# Reshaping a minibinder's interface with a peptidase M15A domain

The starting design is a helical minibinder of 92 residues that lays its second helix across the target, a bacterial peptidase M15A C-terminal domain-containing protein. All structures and binding outcomes here come from computer prediction, not from measurement.

Target: MKRSELLAEVQKNFKITELVCPHVYQRDGEKAWRYFSNEFLETLVAIRNILGLPMTINNWVGGGQYSQRGLRCNICDLVASKTRSGLLYVSAHMLAQGFDFSTTIPSHNVREILKKNASKLPYPIRLEKDTSWVHVDLYRVDDKKKITEFNG

Starting design: MKEELKKKYIAKIKEYIVFLVKLFILLIELYLKSKNKKIRIKLIRSIYDEYHYLRALIYTLKYDDVDEDSAKDAEKFIKKKRKTYKELKKLQ

Structure prediction before any mutation:
């Protein structure tokens, strides 16, 4: 799929403000789409299609509490404390390879649906275990498994 | 975009990527050696900026998205980072 067609498909259900922190959006605006690989964007679309449910990633634009469920910068609270202590924090979110979301159904059910439909995923992913949200990333994946579960 | 101009921008972006890789490696080396917290914080912030922009440039080439706006944006970013690179080399 051409990148322009992929971006159009993603944008049917997602705005860039749902995928980046406020600091990245203030800096880059709509140019922030350039930070995401096609693999990441295809995975996002595939998961949305598998679930058939709205996905709550970031919602800070409308005054919601979620601002760090997508790409995080070094000013975001989850990163800044580690930076102030002199630690280079590396996560899938810092690498623009991961996102967190919730839906109208419990997160353990979402993880089970994804595992049952793993063949519909275009690329290997990781799923974080036992969280009240769903975390998906393409960071340090096992090329032999569509889904690798891990503890956060 | 005319093919000759696009080829020129592609060549520039490739040159910028090579430079950013050199700067990224230098930042990591200095971070690993530094024990001063203030210096470590500054290096970490630069490492994050470099990584994100480096990936953006790589994707611009990979997905054939080179245009005048992306080339001018990259040139502006690189101009700032050349100054940073010269300063950091003195610490090596």
């Amino acid at each position: 799929m051409k990148r322009s067609e992929l971006l159009a498909e993603v944008q049917k259900n997602f705005k860039i403000t749902e995928l980046v922190c406020p600091h990245v959006y203030q800096r880059d605006g709509e140019k922030a789409w350039r930070y995401f690989s096609n693999e990441f964007l295809e995975t996002l679309v595939a998961i949305r299609n598998i679930l058939g449910l709205p996905m709550t990633i970031n919602n800070w634009v409308g005054g919601g509490q979620y601002s760090q469920r997508g790409l995080r910068c070094n000013i975001c609270d989850l990163v800044a404390s580690k930076t102030r202590s002199g630690l280079l924090y590396v996560s899938a979110h810092m690498l623009a390879q991961g996102f967190d979301f919730s839906t109208t159904i419990p997160s353990h059910n979402v993880r089970e649906i994804l595992k049952k439909n793993a063949s519909k995923l275009p690329y290997p992913i990781r799923l974080e275990k036992d969280t009240s949200w769903v975390h998906v990333d393409l960071y340090r994946v096992d090329d032999k498994k569509k889904i690798t579960e891990f503890n956060g | 975009m005319k093919e000759e101009l696009k080829k020129k921008y592609i060549a520039k972006i490739k040159e910028y990527i090579v430079f950013l890789v050199k700067l990224f490696i230098l930042l990591i080396e200095l971070y690993l050696k530094s024990k001063n917290k203030k210096i470590r914080i500054k290096l970490i912030r630069s490492i994050y900026d470099e990584y994100h922009y480096l990936r953006a440039l790589i994707y611009t080439l990979k997905y054939d998205d080179v245009d005048e706006d992306s080339a001018k944006d990259a040139e502006k970013f690189i101009k700032k980072k050349r100054k940073t690179y010269k300063e950091l080399k003195k610490l090596q």

The early part of that helix, helped by Tyr31 of the first helix, covers the target's Thr83 to Leu88. Its middle meets target Asn74, Met94 and Leu95, and its far end reaches target Arg34 to Glu39. Each trial alters the template, the best design so far. Substitutions always belong to the binder, and the residues they contact to the target.

## Around the target's Leu88 and Asn74

The first trial is Ile44Pro + Arg45Asn + Asp65Tyr. Ile44 lies against target Thr83 and Gly86 to Leu88, Arg45 touches Asn74, and Asp65 forms a salt bridge with Arg3. As modeled, the combination appears to impair binding severely. Asn45 hydrogen-bonds to Asn74, but Pro44 and Tyr65 find no stable partner, and binder Arg40 and Ile41 lose contacts. Proline may disturb this part of the helix.

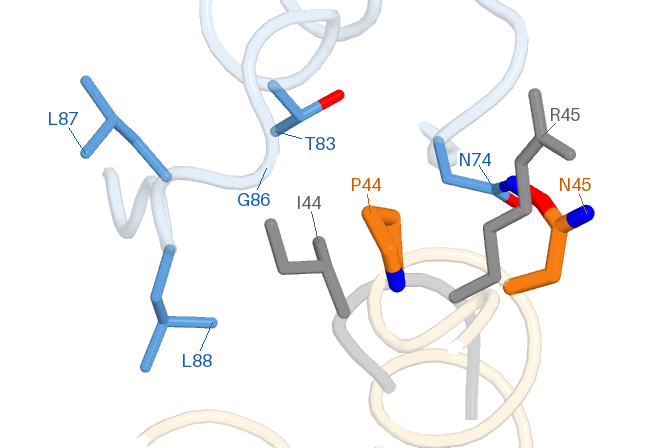
Ile44Pro and Arg45Asn near target Asn74, Thr83 and Leu88, with old side chains gray, new ones orange and target residues blue. In every panel, a dashed line is a polar contact in that particular model; only those that persist from model to model count as bonds in the text.

In Ile28Lys + Ile44Val + Asp73Ser, Ile44 changes along with Ile28, which grazes target Leu88, and Asp73, which pairs with Lys31 and Arg34. What this does, in the prediction, is reduce binding. Val44 no longer reaches Gly86, Lys28 has no lasting contact, and Ser73 forms neither salt bridge. Lost charge pairing and thinner packing could both contribute.

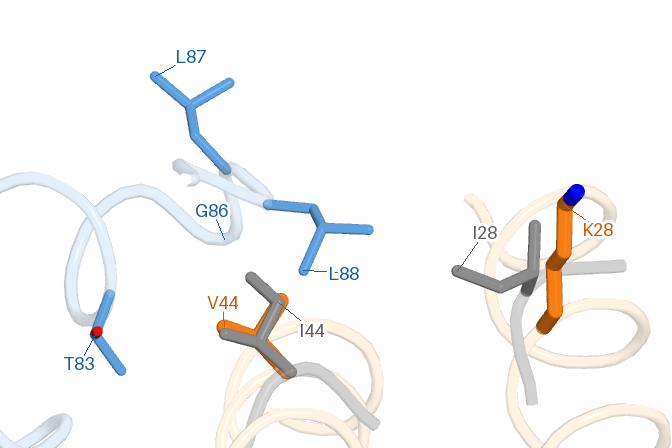
Ile44Val and Ile28Lys beside target Thr83 and Gly86 to Leu88.

Next comes Tyr48His + Asp49Pro + Arg55Lys. Tyr48 contacts target Asn74, Val79, Leu88 and Met94 and bonds to the Tyr89 backbone. Asp49 pairs with Arg27, while Arg55 only brushes Leu95 and Gln97. Introducing these substitutions is expected to raise binding, and the variant becomes the template.

His48 keeps the Tyr89 bond and adds one to Asn74, Lys55 bonds to the Leu95 backbone, and Pro49 rests against Arg27. Binder Ile44 now packs against Asn74 and bonds to it through its own backbone. The new hydrogen bonds may outweigh the lost salt bridges of Asp49 and Asp65, though no single substitution can be credited.

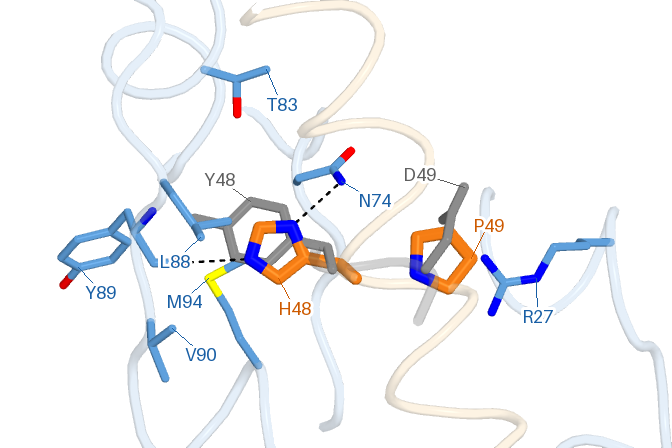
Tyr48His and Asp49Pro among target Arg27, Asn74, Leu88, Tyr89 and Met94.

## The target's Leu95 and the flanks of the site

Consider Tyr53Asp + Lys55Tyr + Lys62Val. Tyr53 leans on target Arg34, Lys55 bonds to the Leu95 backbone, and Lys62 pairs with Glu39. The set is predicted to hurt binding badly. Tyr55 touches Leu95 without the bond, Asp53 only skims Arg27 and Tyr35, and Val62 has no regular partner. Giving up both lysines' polar interactions is a plausible cause.

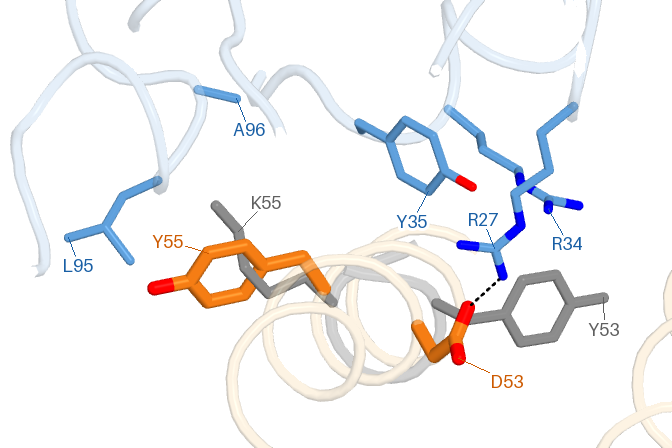
Lys55Tyr and Tyr53Asp near target Arg27, Arg34, Tyr35 and Leu95.

Tyr31Phe + Tyr51Arg + Asp73Asn alters Tyr31, which bonds to the backbone of target Gly86 and Leu88, Tyr51, which covers Leu95, and the salt-bridging Asp73. This variant's computed grip is looser than the template's. Arg51 gains a bond to the Met94 backbone, but Phe31 lacks tyrosine's bonding hydroxyl and neutral Asn73 cannot form salt bridges. Those losses probably dominate.

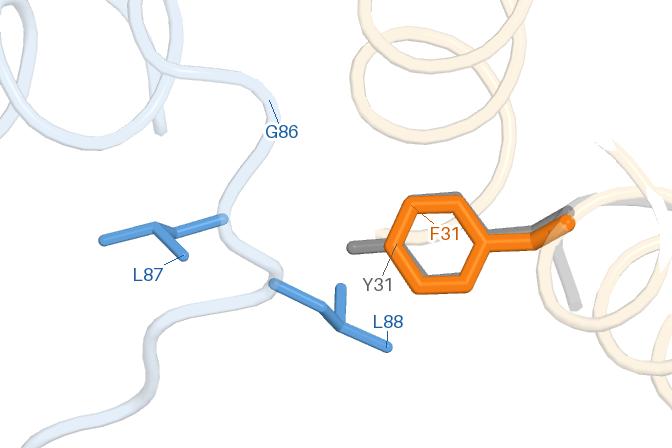
Tyr31Phe beside target Gly86, Leu87 and Leu88.

In Ile41Leu + Arg45Gln + Tyr51Trp, Ile41 starts against target Thr83 and Arg84, Arg45 lightly on Asn74 and Ile75, and Tyr51 on Leu95. The modeled variant appears to bind much more weakly. Leu41 lets go of Arg84, Gln45 grazes Asn74, Trp51 stays on Leu95, and binder Ile44 stops packing against Asn74. These modest shifts do not readily explain so large a drop.

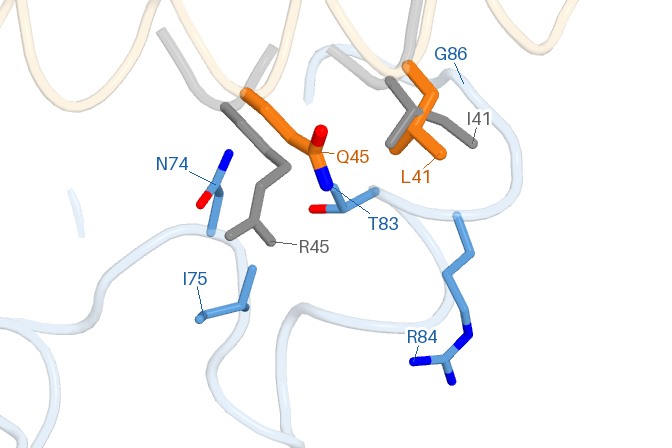
Ile41Leu and Arg45Gln near target Asn74, Ile75, Thr83 and Arg84.

Arg45Phe + Ile47Phe replaces the lightly engaged Arg45 and Ile47, which sits on target Leu88. Its predicted effect is to reduce binding. Yet Phe45 spreads over Asn74, Ile75, Ala80 and Thr83, with a backbone bond to Asn74, and Phe47 keeps Leu88. The contacts leave this result unexplained.

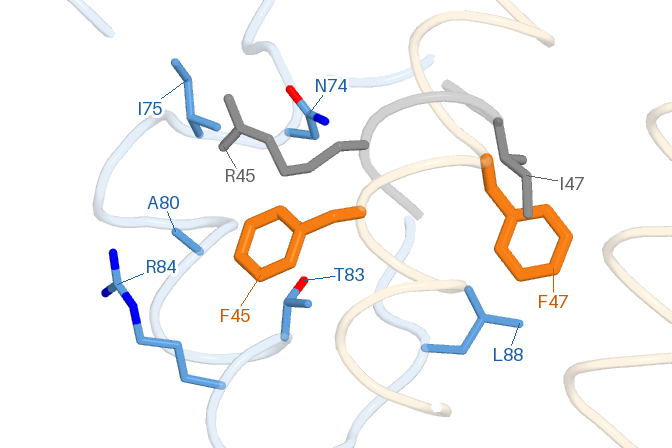
Arg45Phe and Ile47Phe with target Asn74, Ile75, Ala80, Thr83 and Leu88.

## The target's Arg34 to Glu39 stretch

Arg45Glu + Tyr53His + Tyr63Leu changes Arg45 near target Asn74, Tyr53 on Arg34, and Tyr63, which lies against Arg3, Ser37 and Asn38 and bonds to Glu39 and the Asn38 backbone. Introducing it is expected to lower binding sharply. Glu45 hardly touches Asn74 and His53 bonds to Tyr35, while Leu63 retains only Arg3. Leucine has neither tyrosine's reach nor its hydroxyl, which likely matters here.

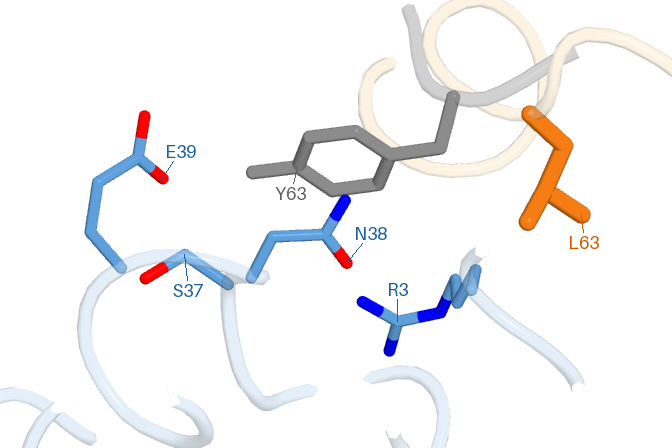
Tyr63Leu near target Arg3, Ser37, Asn38 and Glu39.

Now take Lys55Phe + Tyr59Arg. Lys55 bonds to the target's Leu95 backbone, and Tyr59 spans Tyr35, Phe36 and Ser37. The pair is predicted to hurt binding greatly. Phe55 trades the bond for packing, and Arg59 bonds to the Tyr35 backbone but packs only on Ser37. Binder Arg40 and Ile44 also lose hydrogen bonds, suggesting that the whole helix sits differently.

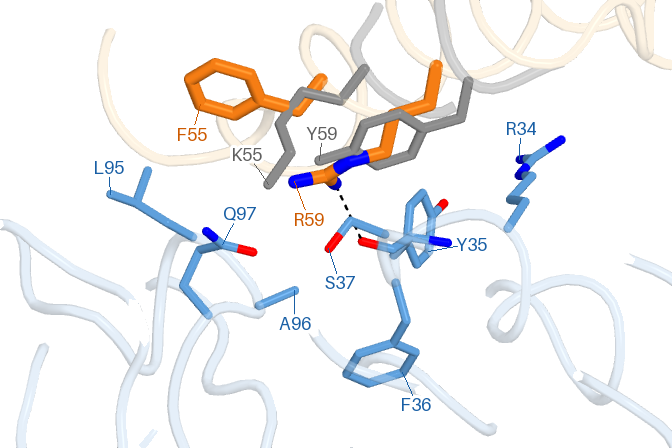
Tyr59Arg and Lys55Phe near target Tyr35, Phe36, Ser37 and Leu95.

## The target's Thr83 to Leu88 stretch and its Tyr35

Tyr31Met + Asp73Ala removes the tyrosine bonded to target Gly86 and Leu88 and the aspartate paired with Lys31 and Arg34. The variant's modeled hold is looser than before. Met31 still touches Leu88 and Ala73 skims Lys31, but neither supplies the polar interactions, the same likely weakness as with Phe31 and Asn73.

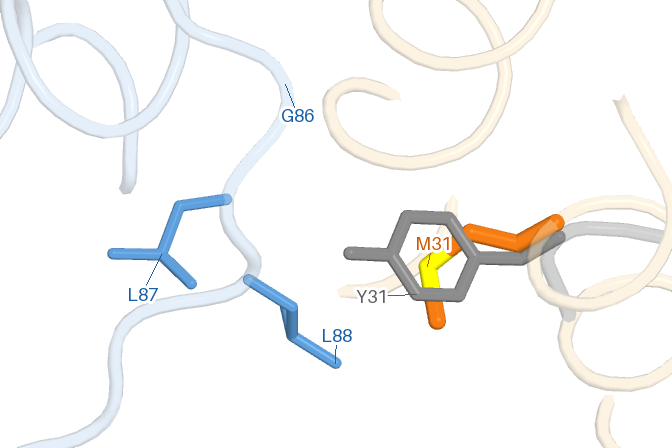
Tyr31Met beside target Gly86, Leu87 and Leu88.

In Lys37Glu + Tyr51Arg + Asp65Asn, the outgoing residues rest on target Ser85, Leu95 and Arg3, respectively. Modeling this set appears to impair binding heavily. Glu37 leaves Ser85 and just brushes Arg84, Arg51 stays on Leu95, and Asn65 scarcely meets Arg3. Binder Tyr31, Arg40 and Ile44 each lose a hydrogen bond, so a loosened hold around the Gly86 loop may be responsible.

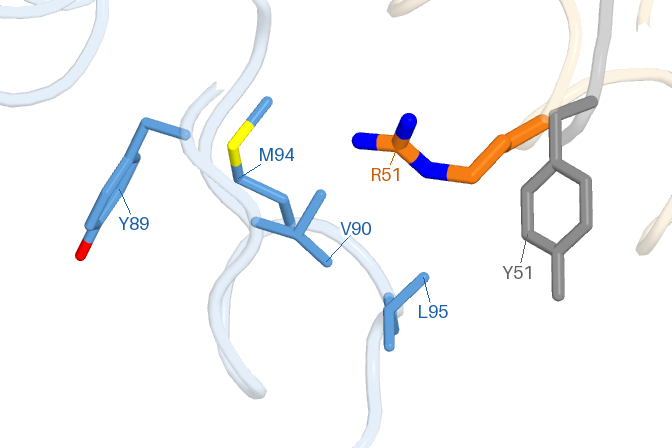
Tyr51Arg near target Tyr89, Val90, Met94 and Leu95.

Ile41Trp + Tyr53Asp + Tyr63Thr replaces residues that lie on target Thr83 and Arg84, on Arg34, and on Arg3 and Ser37 to Glu39. What it does to predicted binding is cut it steeply. The binder can no longer be placed reliably, so its contacts are unknown. Crowding by tryptophan and the loss of both tyrosines are possible causes.

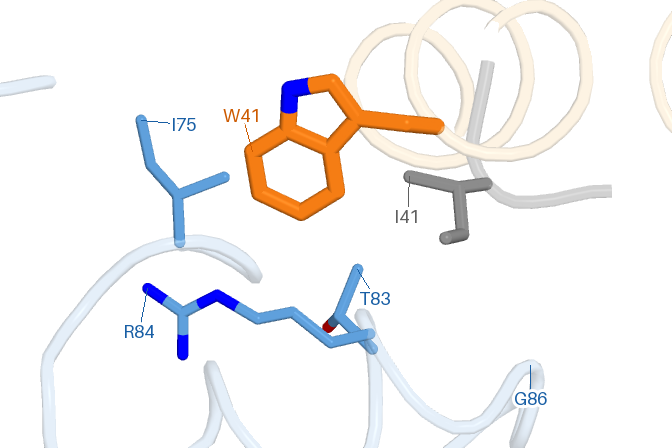
Ile41Trp near target Ile75, Thr83, Arg84 and Gly86.

Arg40Thr + Arg45Thr + His52Met changes Arg40, bonded to the target's Gly86 backbone, Arg45 near Asn74, and His52, which touches Tyr35 and bonds to the Met94 backbone. Introducing it is expected to lower binding. Met52 fits against Tyr35, Leu71 and Leu95, and Thr45 makes only light contact. Thr40 has no stable partner, and binder Tyr31 detaches from Gly86 and Leu88, which may cost more than any gain in packing.

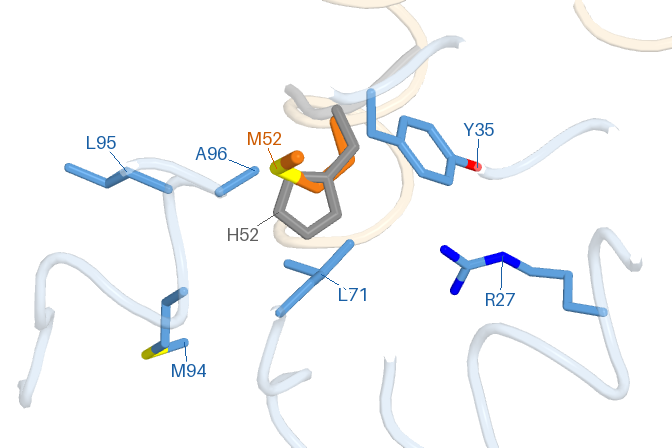
His52Met among target Tyr35, Leu71, Met94 and Leu95.

Consider Lys37Ile + His52Leu, where Lys37 rests on target Ser85 and His52 contacts Tyr35 and Met94. The pair is predicted to help binding and becomes the template. Ile37 keeps Ser85, and Leu52 gives up the Met94 bond but packs against Tyr35 and Leu71. Binder Arg45 settles on Ile75, while Ile44 loses its bond to Asn74. A nonpolar side chain plausibly suits the patch around position 52, as methionine's packing also suggests, but Ile37 may share the credit.

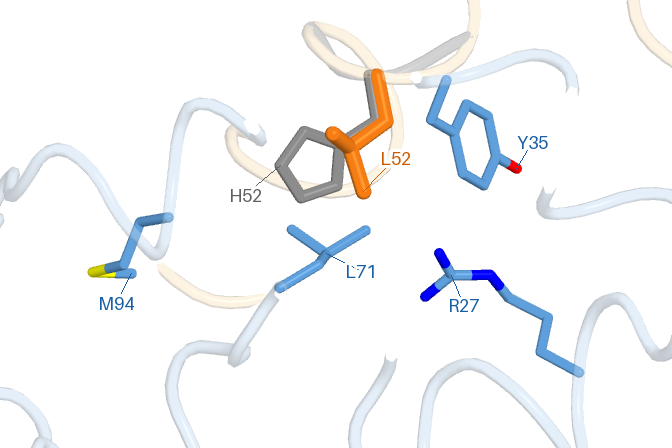
His52Leu among target Arg27, Tyr35, Leu71 and Met94.

Arg40Asn + Leu52Gln + Tyr63Met replaces the residues holding target Gly86, the Tyr35 and Leu71 patch, and the Asn38 region. This variant's computed grip is far looser than the template's, and no dependable arrangement emerges. Weakening both ends and the middle of the helix together probably leaves too little to position it.

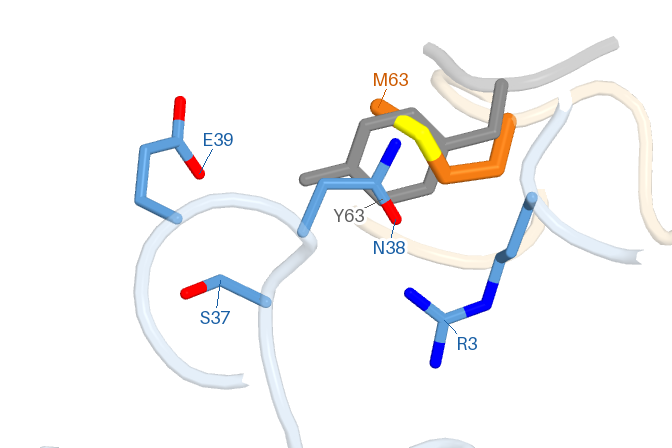
Tyr63Met near target Arg3, Ser37, Asn38 and Glu39.

## What the target wants from a binder

The best design carries Lys37Ile + Tyr48His + Asp49Pro + His52Leu + Arg55Lys. It is predicted to bind far better than the starting design, with a confidently modeled interface.

Final design: MKEELKKKYIAKIKEYIVFLVKLFILLIELYLKSKNIKIRIKLIRSIHPEYLYLKALIYTLKYDDVDEDSAKDAEKFIKKKRKTYKELKKLQ

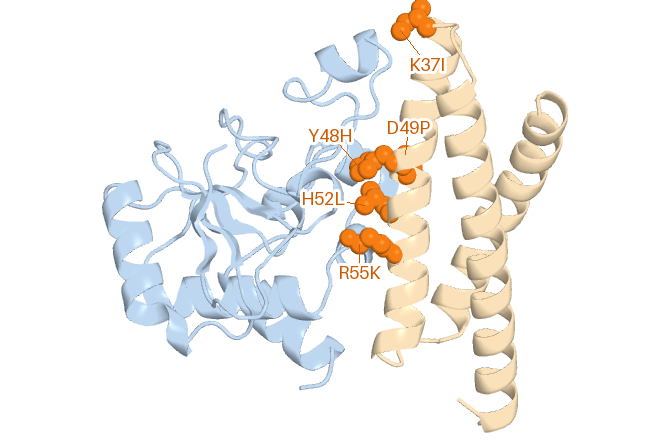
The final complex, with the target pale blue, the binder pale orange and side chains that differ from the start as orange spheres.

Because substitutions came in groups, the preferences at single positions are inferences. At one end, the predictions favor binder Tyr31 and Arg40 bonding to the backbone of the target's Gly86 loop, with isoleucines at 37, 41, 44 and 47 packed along Thr83 to Leu88.

In the middle, they favor binder His48, which ends up against target Cys73 and bonded to the Met94 backbone, and nonpolar Leu52 on Tyr35 and Leu71. Binder Tyr51 covers target Leu95 while Lys55 bonds to its backbone, and proline is accommodated at 49. At the other end, they favor binder tyrosines at 53, 59 and 63 along target Arg34 to Glu39, Lys62 opposite Glu39, and a negative charge at 73 facing Lys31 and Arg34.

The predictions argue against removing the hydroxyl at binder position 31 or 63, neutralizing Asp73, shortening Arg40, or placing an aromatic ring at 55 or proline at 44. Every variant that replaces Arg45 also fares worse in the models, even when the new side chain touches more of the target.